Side-chain swaps in an antibody Fv directed at a Rubellimicrobium DUF6894 protein

The target was a DUF6894 domain-containing protein from Rubellimicrobium, and the sequence used may represent a single domain of it. Its site centred on a loop near the N-terminus, together with neighbouring strand and helix surfaces.

Target sequence: MPKYVFHFPSSPDLQPIEEVFDSPDAVLTEAATLAGQLMKDQAVDFWRSPDRRLYVTDEQGAIVCTLRFVGSTSGELET

Starting antibody Fv: VH: EVQLVESGGGLVQPDGSLRLSCAVSGYSSSSKGQANWIRQTPGKGLEWVASVNIFGRTSYNPSVKGRITISRDGSKNTFYLQMNSLRAEDTAVYYCAKYLSNSDNTGLAVWGQGTLVTVSS VL: DIQLTQSPSSLSASVGDRVTITCRASKSVSTIFGNYLNWYQQKPGRAPKLLIYAASNLESGVPSRFSGSGSGTDFTLTISSLQPEDFATYYCQQNLFTPYTFGQGTKVEIK

Modelled complex:
């Protein structure tokens, strides 16, 4: 079954994760799951750099999925 | 400042068991970052043993072949290494080590002072 | 598994010498997101201390005489002017894929 690698360049303390999947939908579901868990874990620090990315590469190193998490503020919350 | 203190080392007979602990102090949120166990012998140098990441995913060196389990105490700042069926080759100084979660640093920036495990008859 | 081979295994040098240590990986430890190769210093009886992360970035508090370079499979640690406190063993480490691995070490002795 194909291998995929999940990269977290916005979280350098988190090493790439290598995982095997039997379908493309399983890869996309896992990417979304990891992104949600990462946002929850790092919620306190998110607004220090509110443009974060998660990448998935195939066995050849080609990017097959990108998730981007962008926040913006306005009005009284803007500093 | 993040600090790591290992404990639980000692003398154990072959085929015995031992549980190592790594206490994390400093940052409460950073204590949830990826933790690693690394061991060192005079003849073999440094060998990575196990890790657990922020998702709770564990990884192991094949050399420990299911005899070793890393775990984390949920809301506490402690990581464990459960070592079973111990052999002479497991004799080493065991370090816990972590990456700095609030930095661009991709290396193991924080190390404990180590705890000695001796497996002998 | 990714094996790391350091050269030399040991060396003797005088204070002020330029020292170069190489680390060769059996497979690339680089991706489009960076180099997953780190360097550590270890003195007898002490835990390893991070010197260089991601091949070329100097850890905070480490003297600027230390530098790292390389990519892919070939990496170098350089000490531009060896000091008496640099007597230690130096290790490279890859943290791209499990099992994470260390080089066998390079012992630097001050002549």
């Amino acid at each position: 079954m194909p291998k995929y690698v999940f990269h977290f360049p916005s979280s350098p303390d988190l090493q790439p994760i290598e995982e095997v999947f039997d379908s493309p939908d399983a890869v996309l579901t896992e990417a979304a799951t990891l992104a949600g868990q990462l946002m929850k874990d790092q919620a306190v620090d998110f607004w220090r750099s509110p443009d974060r990315r998660l990448y998935v590469t195939d066995e050849q190193g080609a990017i097959v999925c990108t998730l981007r998490f962008v926040g913006s503020t306005s009005g009284e919350l803007e500093t | 400042e993040v600090q790591l203190v290992e404990s639980g080392g000692g003398l154990v007979q072959p085929d015995g068991s031992l549980r190592l602990s790594c206490a994390v102090s400093g940052y409460s949120s950073s204590s949830k970052g990826q933790a690693n166990w690394i061991r060192q012998t005079p003849g073999k140098g440094l060998e990575w043993v196990a890790s657990v990441n922020i998702f709770g995913r564990t990884s192991y060196n094949p050399s420990v072949k299911g005899r070793i389990t890393i775990s984390r105490d949920g809301s506490k700042n402690t990581f464990y290494l459960q070592m079973n069926s111990l052999r002479a080759e497991d004799t080493a100084v065991y370090y816990c080590a972590k990456y700095l979660s609030n930095s661009d640093n991709t290396g193991l920036a924080v190390w404990g002072q180590g705890t000695l495990v001796t497996v002998s008859s | 598994d990714i094996q790391l081979t350091q050269s030399p295994s040991s060396l003797s040098a005088s204070v002020g010498d330029r020292v170069t240590i190489t680390c060769r990986a059996s497979k690339s430890v680089s991706t489009i997101f960076g180099n997953y190769l780190n360097w550590y210093q270890q003195k007898p009886g002490r835990a390893p201390k991070l010197l260089i992360y991601a091949a070329s970035n100097l850890e905070s508090g480490v003297p600027s005489r230390f530098s790292g370079s390389g990519s892919g499979t070939d990496f170098t640690l350089t000490i531009s002017s060896l000091q008496p406190e640099d007597f230690a063993t130096y290790y490279c480490q890859q943290n791209l894929f499990t099992p994470y691995t260390f080089g066998q070490g390079t012992k630097v002795e001050i002549k």

Residues were numbered sequentially along each chain rather than by an antibody convention. Every structure and outcome described here was computed, and none was measured. Each candidate was made from the best design so far, termed the parent, and compared with it.

The first candidate carried heavy-chain Arg57→Leu, in CDR-H2, where the arginine had lain against target Ile17 and formed salt bridges with target Glu19 and Glu30. The resulting Fv was predicted to be a far looser binder than the parent. It could not be placed reliably on the target, plausibly because leucine offered no charge to complement the acidic patch.

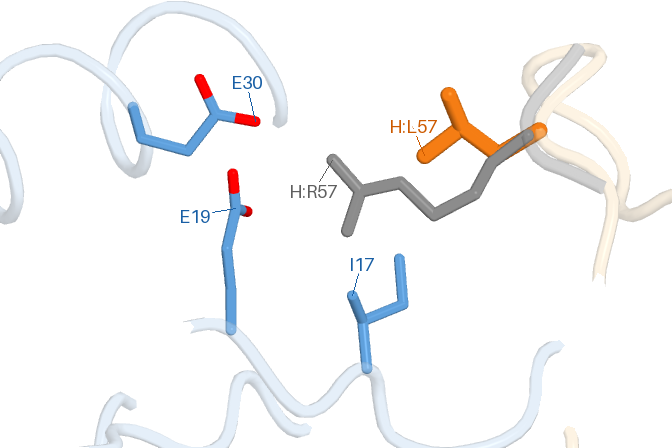
Heavy-chain Arg57→Leu, with the old side chain in gray, the new one in orange, and target Ile17, Glu19 and Glu30 in blue. In every panel, a dashed line is a polar contact in that particular model; the discussion ignores those that don't recur across predictions.

Heavy-chain Tyr99→Asn replaced a CDR-H3 residue that had contacted target Asp13 and Gln15 and hydrogen-bonded to the latter. Engineered into the parent, the swap roughly preserved predicted binding, and it was not kept. The asparagine hydrogen-bonded to the backbone of target Asp13, while light-chain Tyr100 and the backbone of light-chain Asn95 gained hydrogen bonds to target Gln15. These may have offset the loss of the ring.

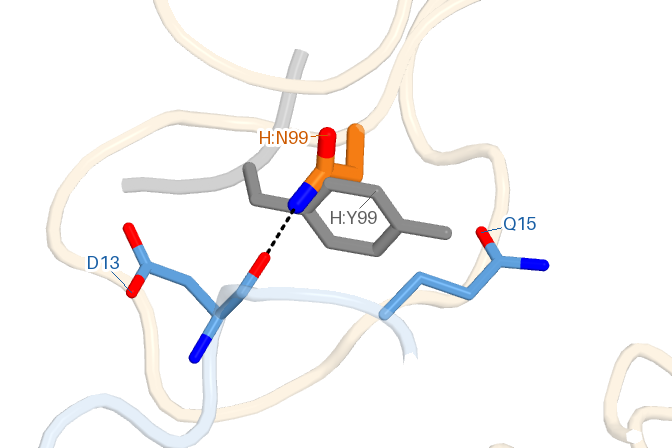
Heavy-chain Tyr99→Asn beside target Asp13 and Gln15.

Heavy-chain Thr106→Leu was paired with light-chain Ile32→Val; the original residues had rested on target Pro12 and Ile63, respectively. With these swaps, modelled binding was down against the parent. The Fv shifted, bringing the leucine onto target Gln15 and Pro16, while the valine stayed on Ile63 and made a backbone hydrogen bond with target Gly61. Lost contacts, including heavy-chain Phe55 with target Phe8 and light-chain Tyr36 with target Pro16, may have outweighed the gains, although neither swap could be blamed individually.

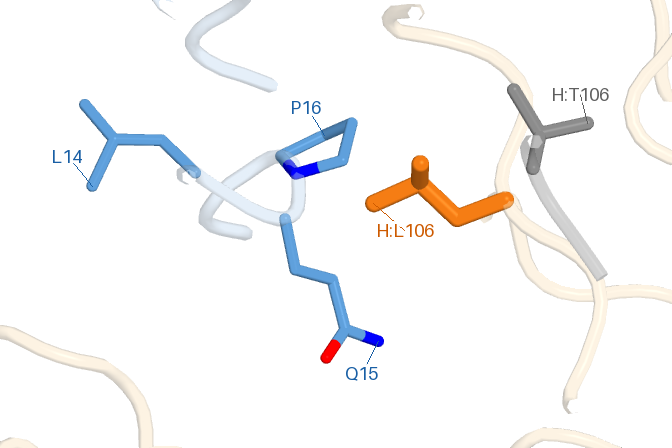
Heavy-chain Thr106→Leu with target Leu14, Gln15 and Pro16.

Light-chain Thr31→Asp altered a CDR-L1 residue that had only grazed target His7. The predicted effect on binding was a severe impairment. No dependable binding geometry emerged, and since so slight a contact hardly explained the loss, the added negative charge may have been responsible.

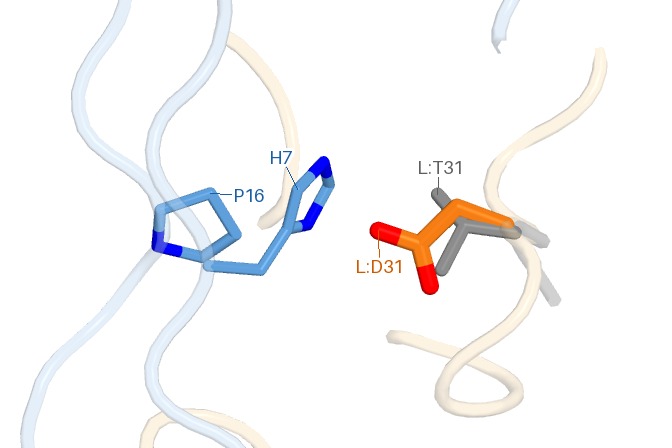
Light-chain Thr31→Asp near target His7 and Pro16.

Next to be considered was light-chain Asn95→Asp, in CDR-L3, where the asparagine had sat against target Gln15. Relative to the parent, predicted affinity was raised, and this candidate became the new parent. The aspartate kept that contact and hydrogen-bonded to Gln15 through both side chain and backbone, although heavy-chain Arg57 lost its contact with target Ile17. A carboxylate is a good acceptor for a glutamine amide, which probably favored this nearly size-neutral swap.

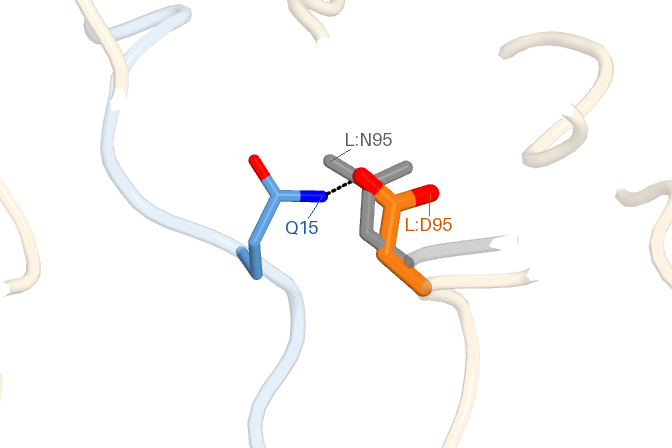
Light-chain Asn95→Asp beside target Gln15.

Heavy-chain Gly33→Ser and Phe55→Gln were introduced together. The glycine had brushed target Asp13, while the phenylalanine had nestled among target Phe8, Leu14, Ile17, Leu34, Gln37 and Leu38. For this pair, computed binding became much worse, and the structure of the complex was uncertain. A polar amide would be a poor match for that largely hydrophobic pocket, but the serine may also have contributed.

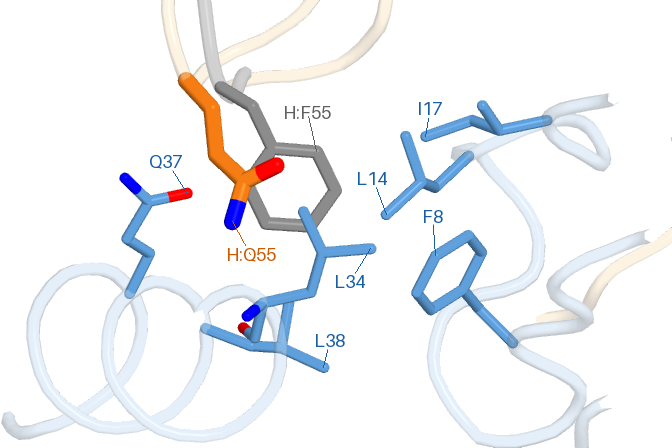
Heavy-chain Phe55→Gln among target Phe8, Leu14, Ile17, Leu34, Gln37 and Leu38.

Light-chain Thr31→Glu was then evaluated, replacing a threonine that in this parent leaned on target His7. The result was expected to bind far more loosely than the parent, and it had no well-defined position on the target. Acidic side chains of different lengths had now fared alike, suggesting that the position disfavored negative charge or depended on threonine's shape.

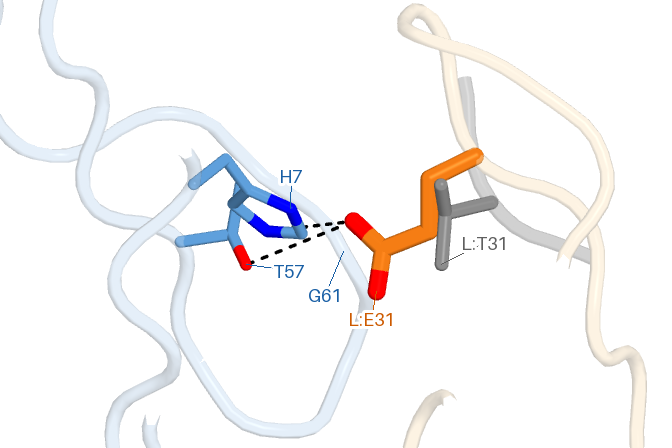
Light-chain Thr31→Glu with target His7, Thr57 and Gly61.

Heavy-chain Phe55→Tyr added a hydroxyl to the ring lodged between target Phe8, Leu14 and Ile17 and the target helix bearing Leu34, Gln37 and Leu38. Built into the parent, it greatly loosened predicted binding. No trustworthy complex was obtained. The pocket probably had neither the room nor a suitable partner for a buried polar group.

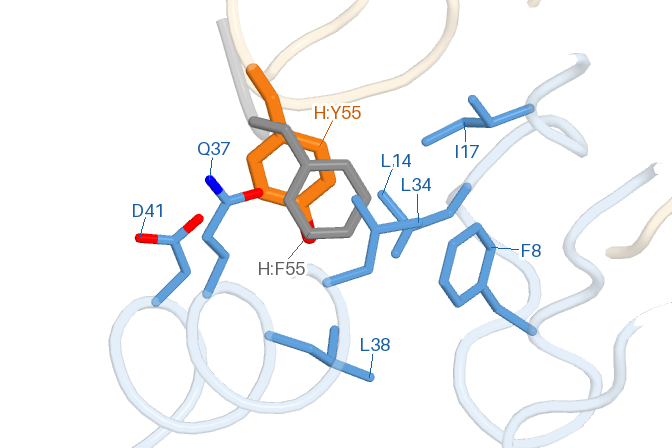
Heavy-chain Phe55→Tyr among target Phe8, Leu14, Ile17, Leu34, Gln37, Leu38 and Asp41.

Heavy-chain Lys32→Phe changed a CDR-H1 residue with no consistent target contact. Modelled binding was essentially flat against the parent, which was retained. The new ring only skimmed target Asp41, and heavy-chain Ile54 gained a contact with the same residue. The position appeared too peripheral for an aromatic side chain to add much.

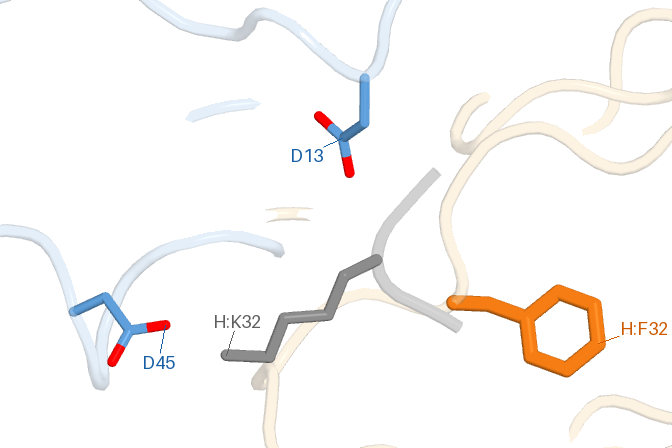
Heavy-chain Lys32→Phe with target Asp13 and Asp45.

Light-chain Tyr36→Phe removed the hydroxyl from a CDR-L1 ring that had lain on target Pro16. The computed outcome was a large impairment relative to the parent, with no reliable placement of the Fv. The proline contact alone did not explain this, since phenylalanine retains the ring. The hydroxyl may have supported the local structure, though no hydrogen bond from it to the target had been identified.

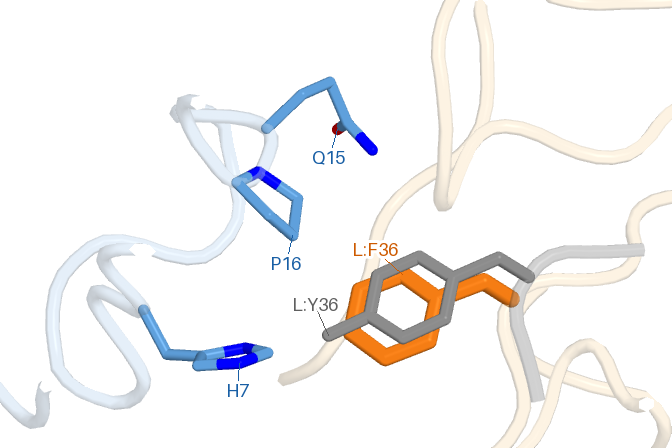
Light-chain Tyr36→Phe near target His7, Gln15 and Pro16.

Another candidate combined heavy-chain Ile54→Asn with light-chain Tyr36→Val, at positions that had touched target Leu14 and Pro16, respectively. Relative to the parent, its predicted affinity was sharply lowered, and its binding mode was unresolved. Both swaps removed nonpolar surface facing the target loop. The tyrosine's earlier sensitivity made its loss a plausible cause, leaving the role of the isoleucine open.

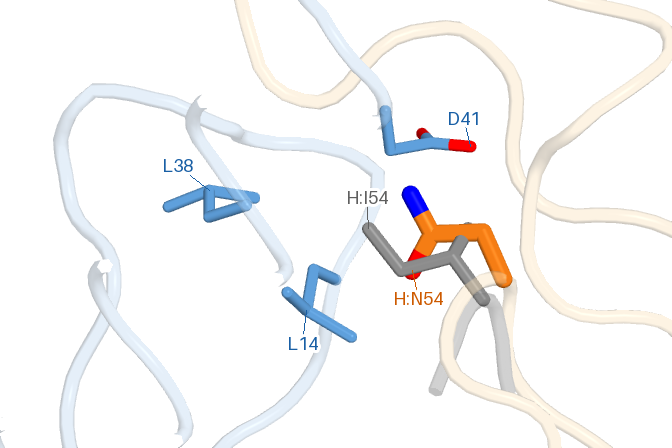
Heavy-chain Ile54→Asn with target Leu14, Leu38 and Asp41.

Heavy-chain Thr106→Asn replaced the CDR-H3 threonine resting on target Pro12. Here, predicted binding stayed about where it was, and the swap was not carried forward. The asparagine made only glancing contact with target Pro12 and Gln15, while heavy-chain Lys32 gained a salt bridge to target Asp41. Either the threonine had contributed little or the new ion pair compensated for it.

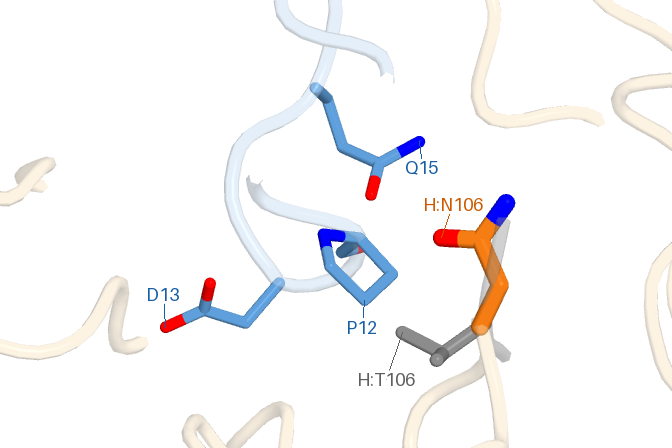
Heavy-chain Thr106→Asn beside target Pro12, Asp13 and Gln15.

Heavy-chain Ser103→Asn was evaluated with light-chain Phe97→Met. The serine had scarcely reached target Pro12, whereas the phenylalanine had lain across target Val5 and Glu18. The resulting Fv was modelled as a looser binder than the parent. The asparagine remained marginal, the methionine kept Glu18 but lost Val5, and light-chain Thr31 no longer pressed on target His7. A flexible thioether may have covered the strand surface less well than a ring, but its effect was not isolated.

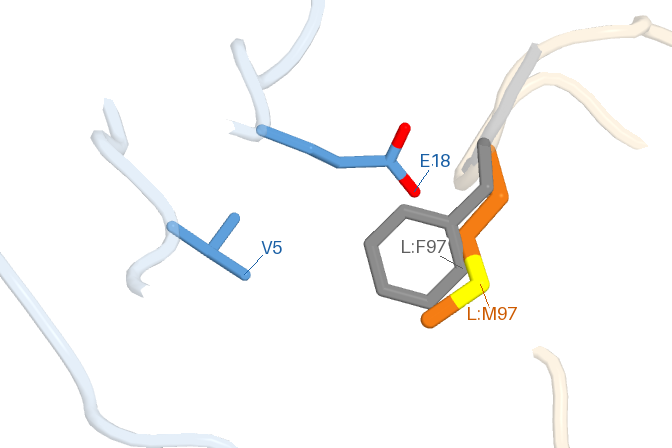
Light-chain Phe97→Met with target Val5 and Glu18.

Heavy-chain Gly33→His and Asn102→Asp altered a glycine that had lightly touched target Asp13 and an asparagine without a steady target partner. Introduced into the parent, the pair tightened predicted binding, and both swaps were carried forward. The histidine made no persistent target contact, and the aspartate just reached target Arg48. Heavy-chain Gln34 now met target Asp13 and heavy-chain Tyr99 hydrogen-bonded to target Gln15, while light-chain Asp95 lost its backbone bond to that glutamine. Charge attraction to Arg48 or an adjustment of the binder loops could have helped, but neither swap could be credited alone.

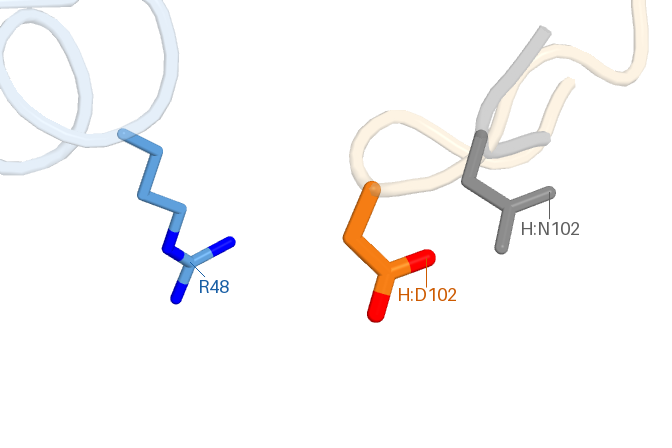
Heavy-chain Asn102→Asp near target Arg48.

Heavy-chain Arg57→Leu was next combined with light-chain Phe33→Leu. The arginine had paired with target Glu19 and Glu30, and the phenylalanine had contacted target His7, Pro9 and Tyr55. Computed binding was far down against the new parent, and no credible arrangement was found. Losing the salt bridges may have sufficed, given the earlier result for the arginine swap, so little was learned about the phenylalanine.

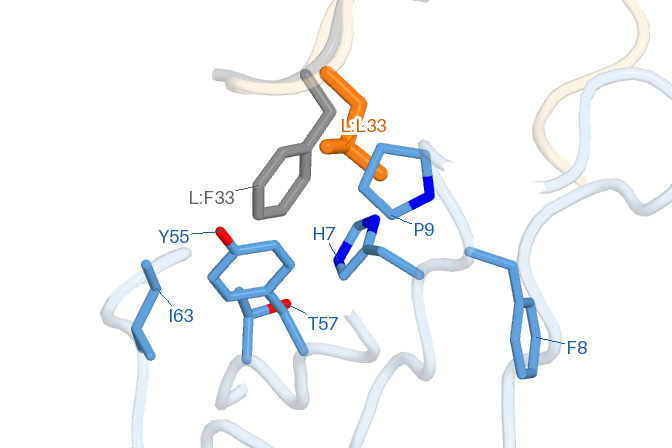
Light-chain Phe33→Leu among target His7, Phe8, Pro9, Tyr55, Thr57 and Ile63.

Heavy-chain His33→Gly, a reversion at a position lacking stable target contact, accompanied light-chain Tyr36→Ser, which removed the ring from target Pro16. The prediction was a major impairment relative to the parent, with the Fv's placement left in doubt. This agreed with the other replacements of the tyrosine, although a cost from losing the histidine could not be excluded.

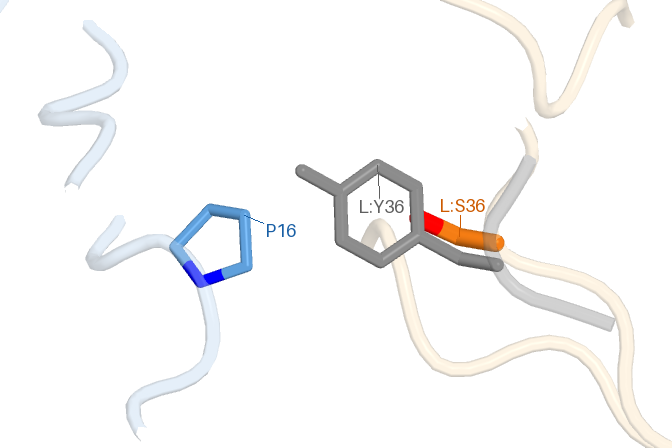
Light-chain Tyr36→Ser beside target Pro16.

Heavy-chain Asn53→Val concerned a CDR-H2 residue that had abutted target Leu14. Relative to the parent, expected affinity was greatly lowered. The Fv moved, placing the valine against target Gln15 and Ile17. Despite new contacts elsewhere, heavy-chain Phe55 lost target Phe8 and Leu14, and heavy-chain Gln34 lost target Asp13. The branched side chain may therefore have disturbed the seating of the nearby phenylalanine in its pocket.

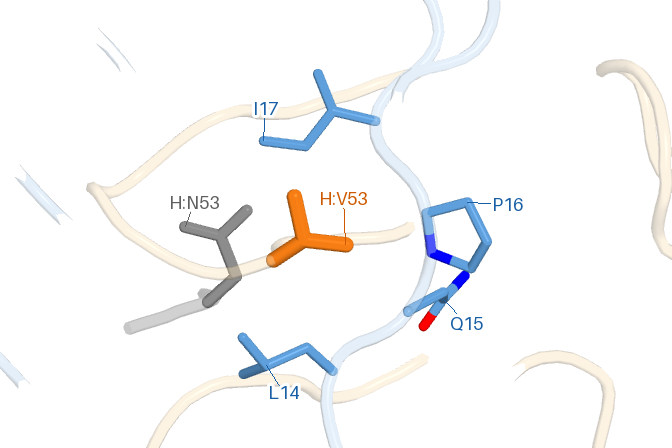
Heavy-chain Asn53→Val with target Leu14, Gln15, Pro16 and Ile17.

Heavy-chain Asn53→Val was also tried with heavy-chain Tyr99→Ser, replacing both the asparagine on target Leu14 and the tyrosine engaging target Asp13 and Gln15. For this combination, predicted binding became much worse than the parent's, and no contacts could be assigned with confidence. The valine could have accounted for the decline by itself, and the serine evidently did not rescue it.

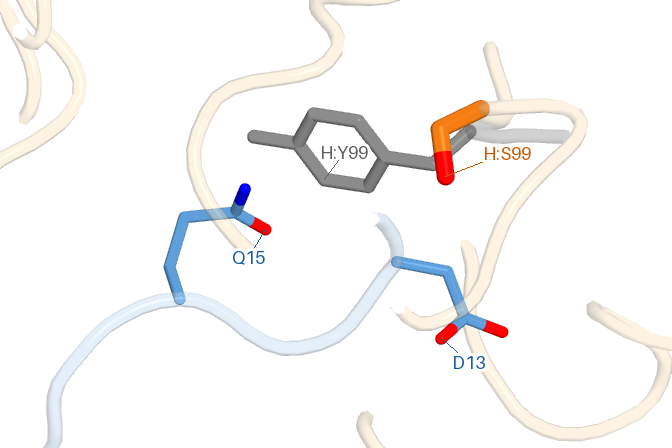
Heavy-chain Tyr99→Ser beside target Asp13 and Gln15.

The best design overall carried light-chain Asn95→Asp with heavy-chain Gly33→His and Asn102→Asp. It was predicted to bind far better than the starting Fv, through a confidently modelled interface.

Final sequence: VH: EVQLVESGGGLVQPDGSLRLSCAVSGYSSSSKHQANWIRQTPGKGLEWVASVNIFGRTSYNPSVKGRITISRDGSKNTFYLQMNSLRAEDTAVYYCAKYLSDSDNTGLAVWGQGTLVTVSS VL: DIQLTQSPSSLSASVGDRVTITCRASKSVSTIFGNYLNWYQQKPGRAPKLLIYAASNLESGVPSRFSGSGSGTDFTLTISSLQPEDFATYYCQQDLFTPYTFGQGTKVEIK

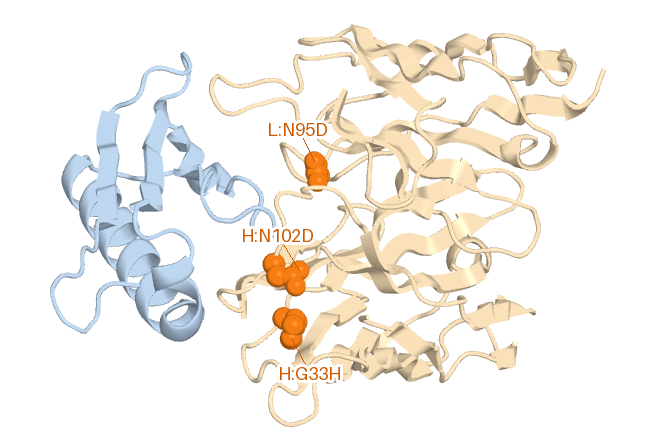
The whole final complex, with the target in pale blue, the binder in pale orange, and side chains that differ from the start as orange spheres.

Taken together, the predictions favored a binder that held the target loop from Pro12 to Pro16 with both chains. On the heavy chain, they favored phenylalanine at position 55 for the hydrophobic pocket between loop and helix, arginine at 57 for target Glu19 and Glu30, and asparagine at 53 beside target Leu14. On the light chain, they favored tyrosine at 36 against target Pro16, aspartate at 95 beside target Gln15, and neutral threonine at 31 near target His7. Support for light-chain Phe97, and for heavy-chain His33 with Asp102, came only from paired swaps. Heavy-chain positions 32, 99 and 106 each tolerated a substitution without gain.

The predictions argued against acidic residues at light-chain 31, polar groups at heavy-chain 55, loss of the positive charge at heavy-chain 57, and valine at heavy-chain 53. They also cautioned against treating phenylalanine and tyrosine as interchangeable at this site, since adding a hydroxyl at heavy-chain 55 and removing one at light-chain 36 each carried a large predicted cost.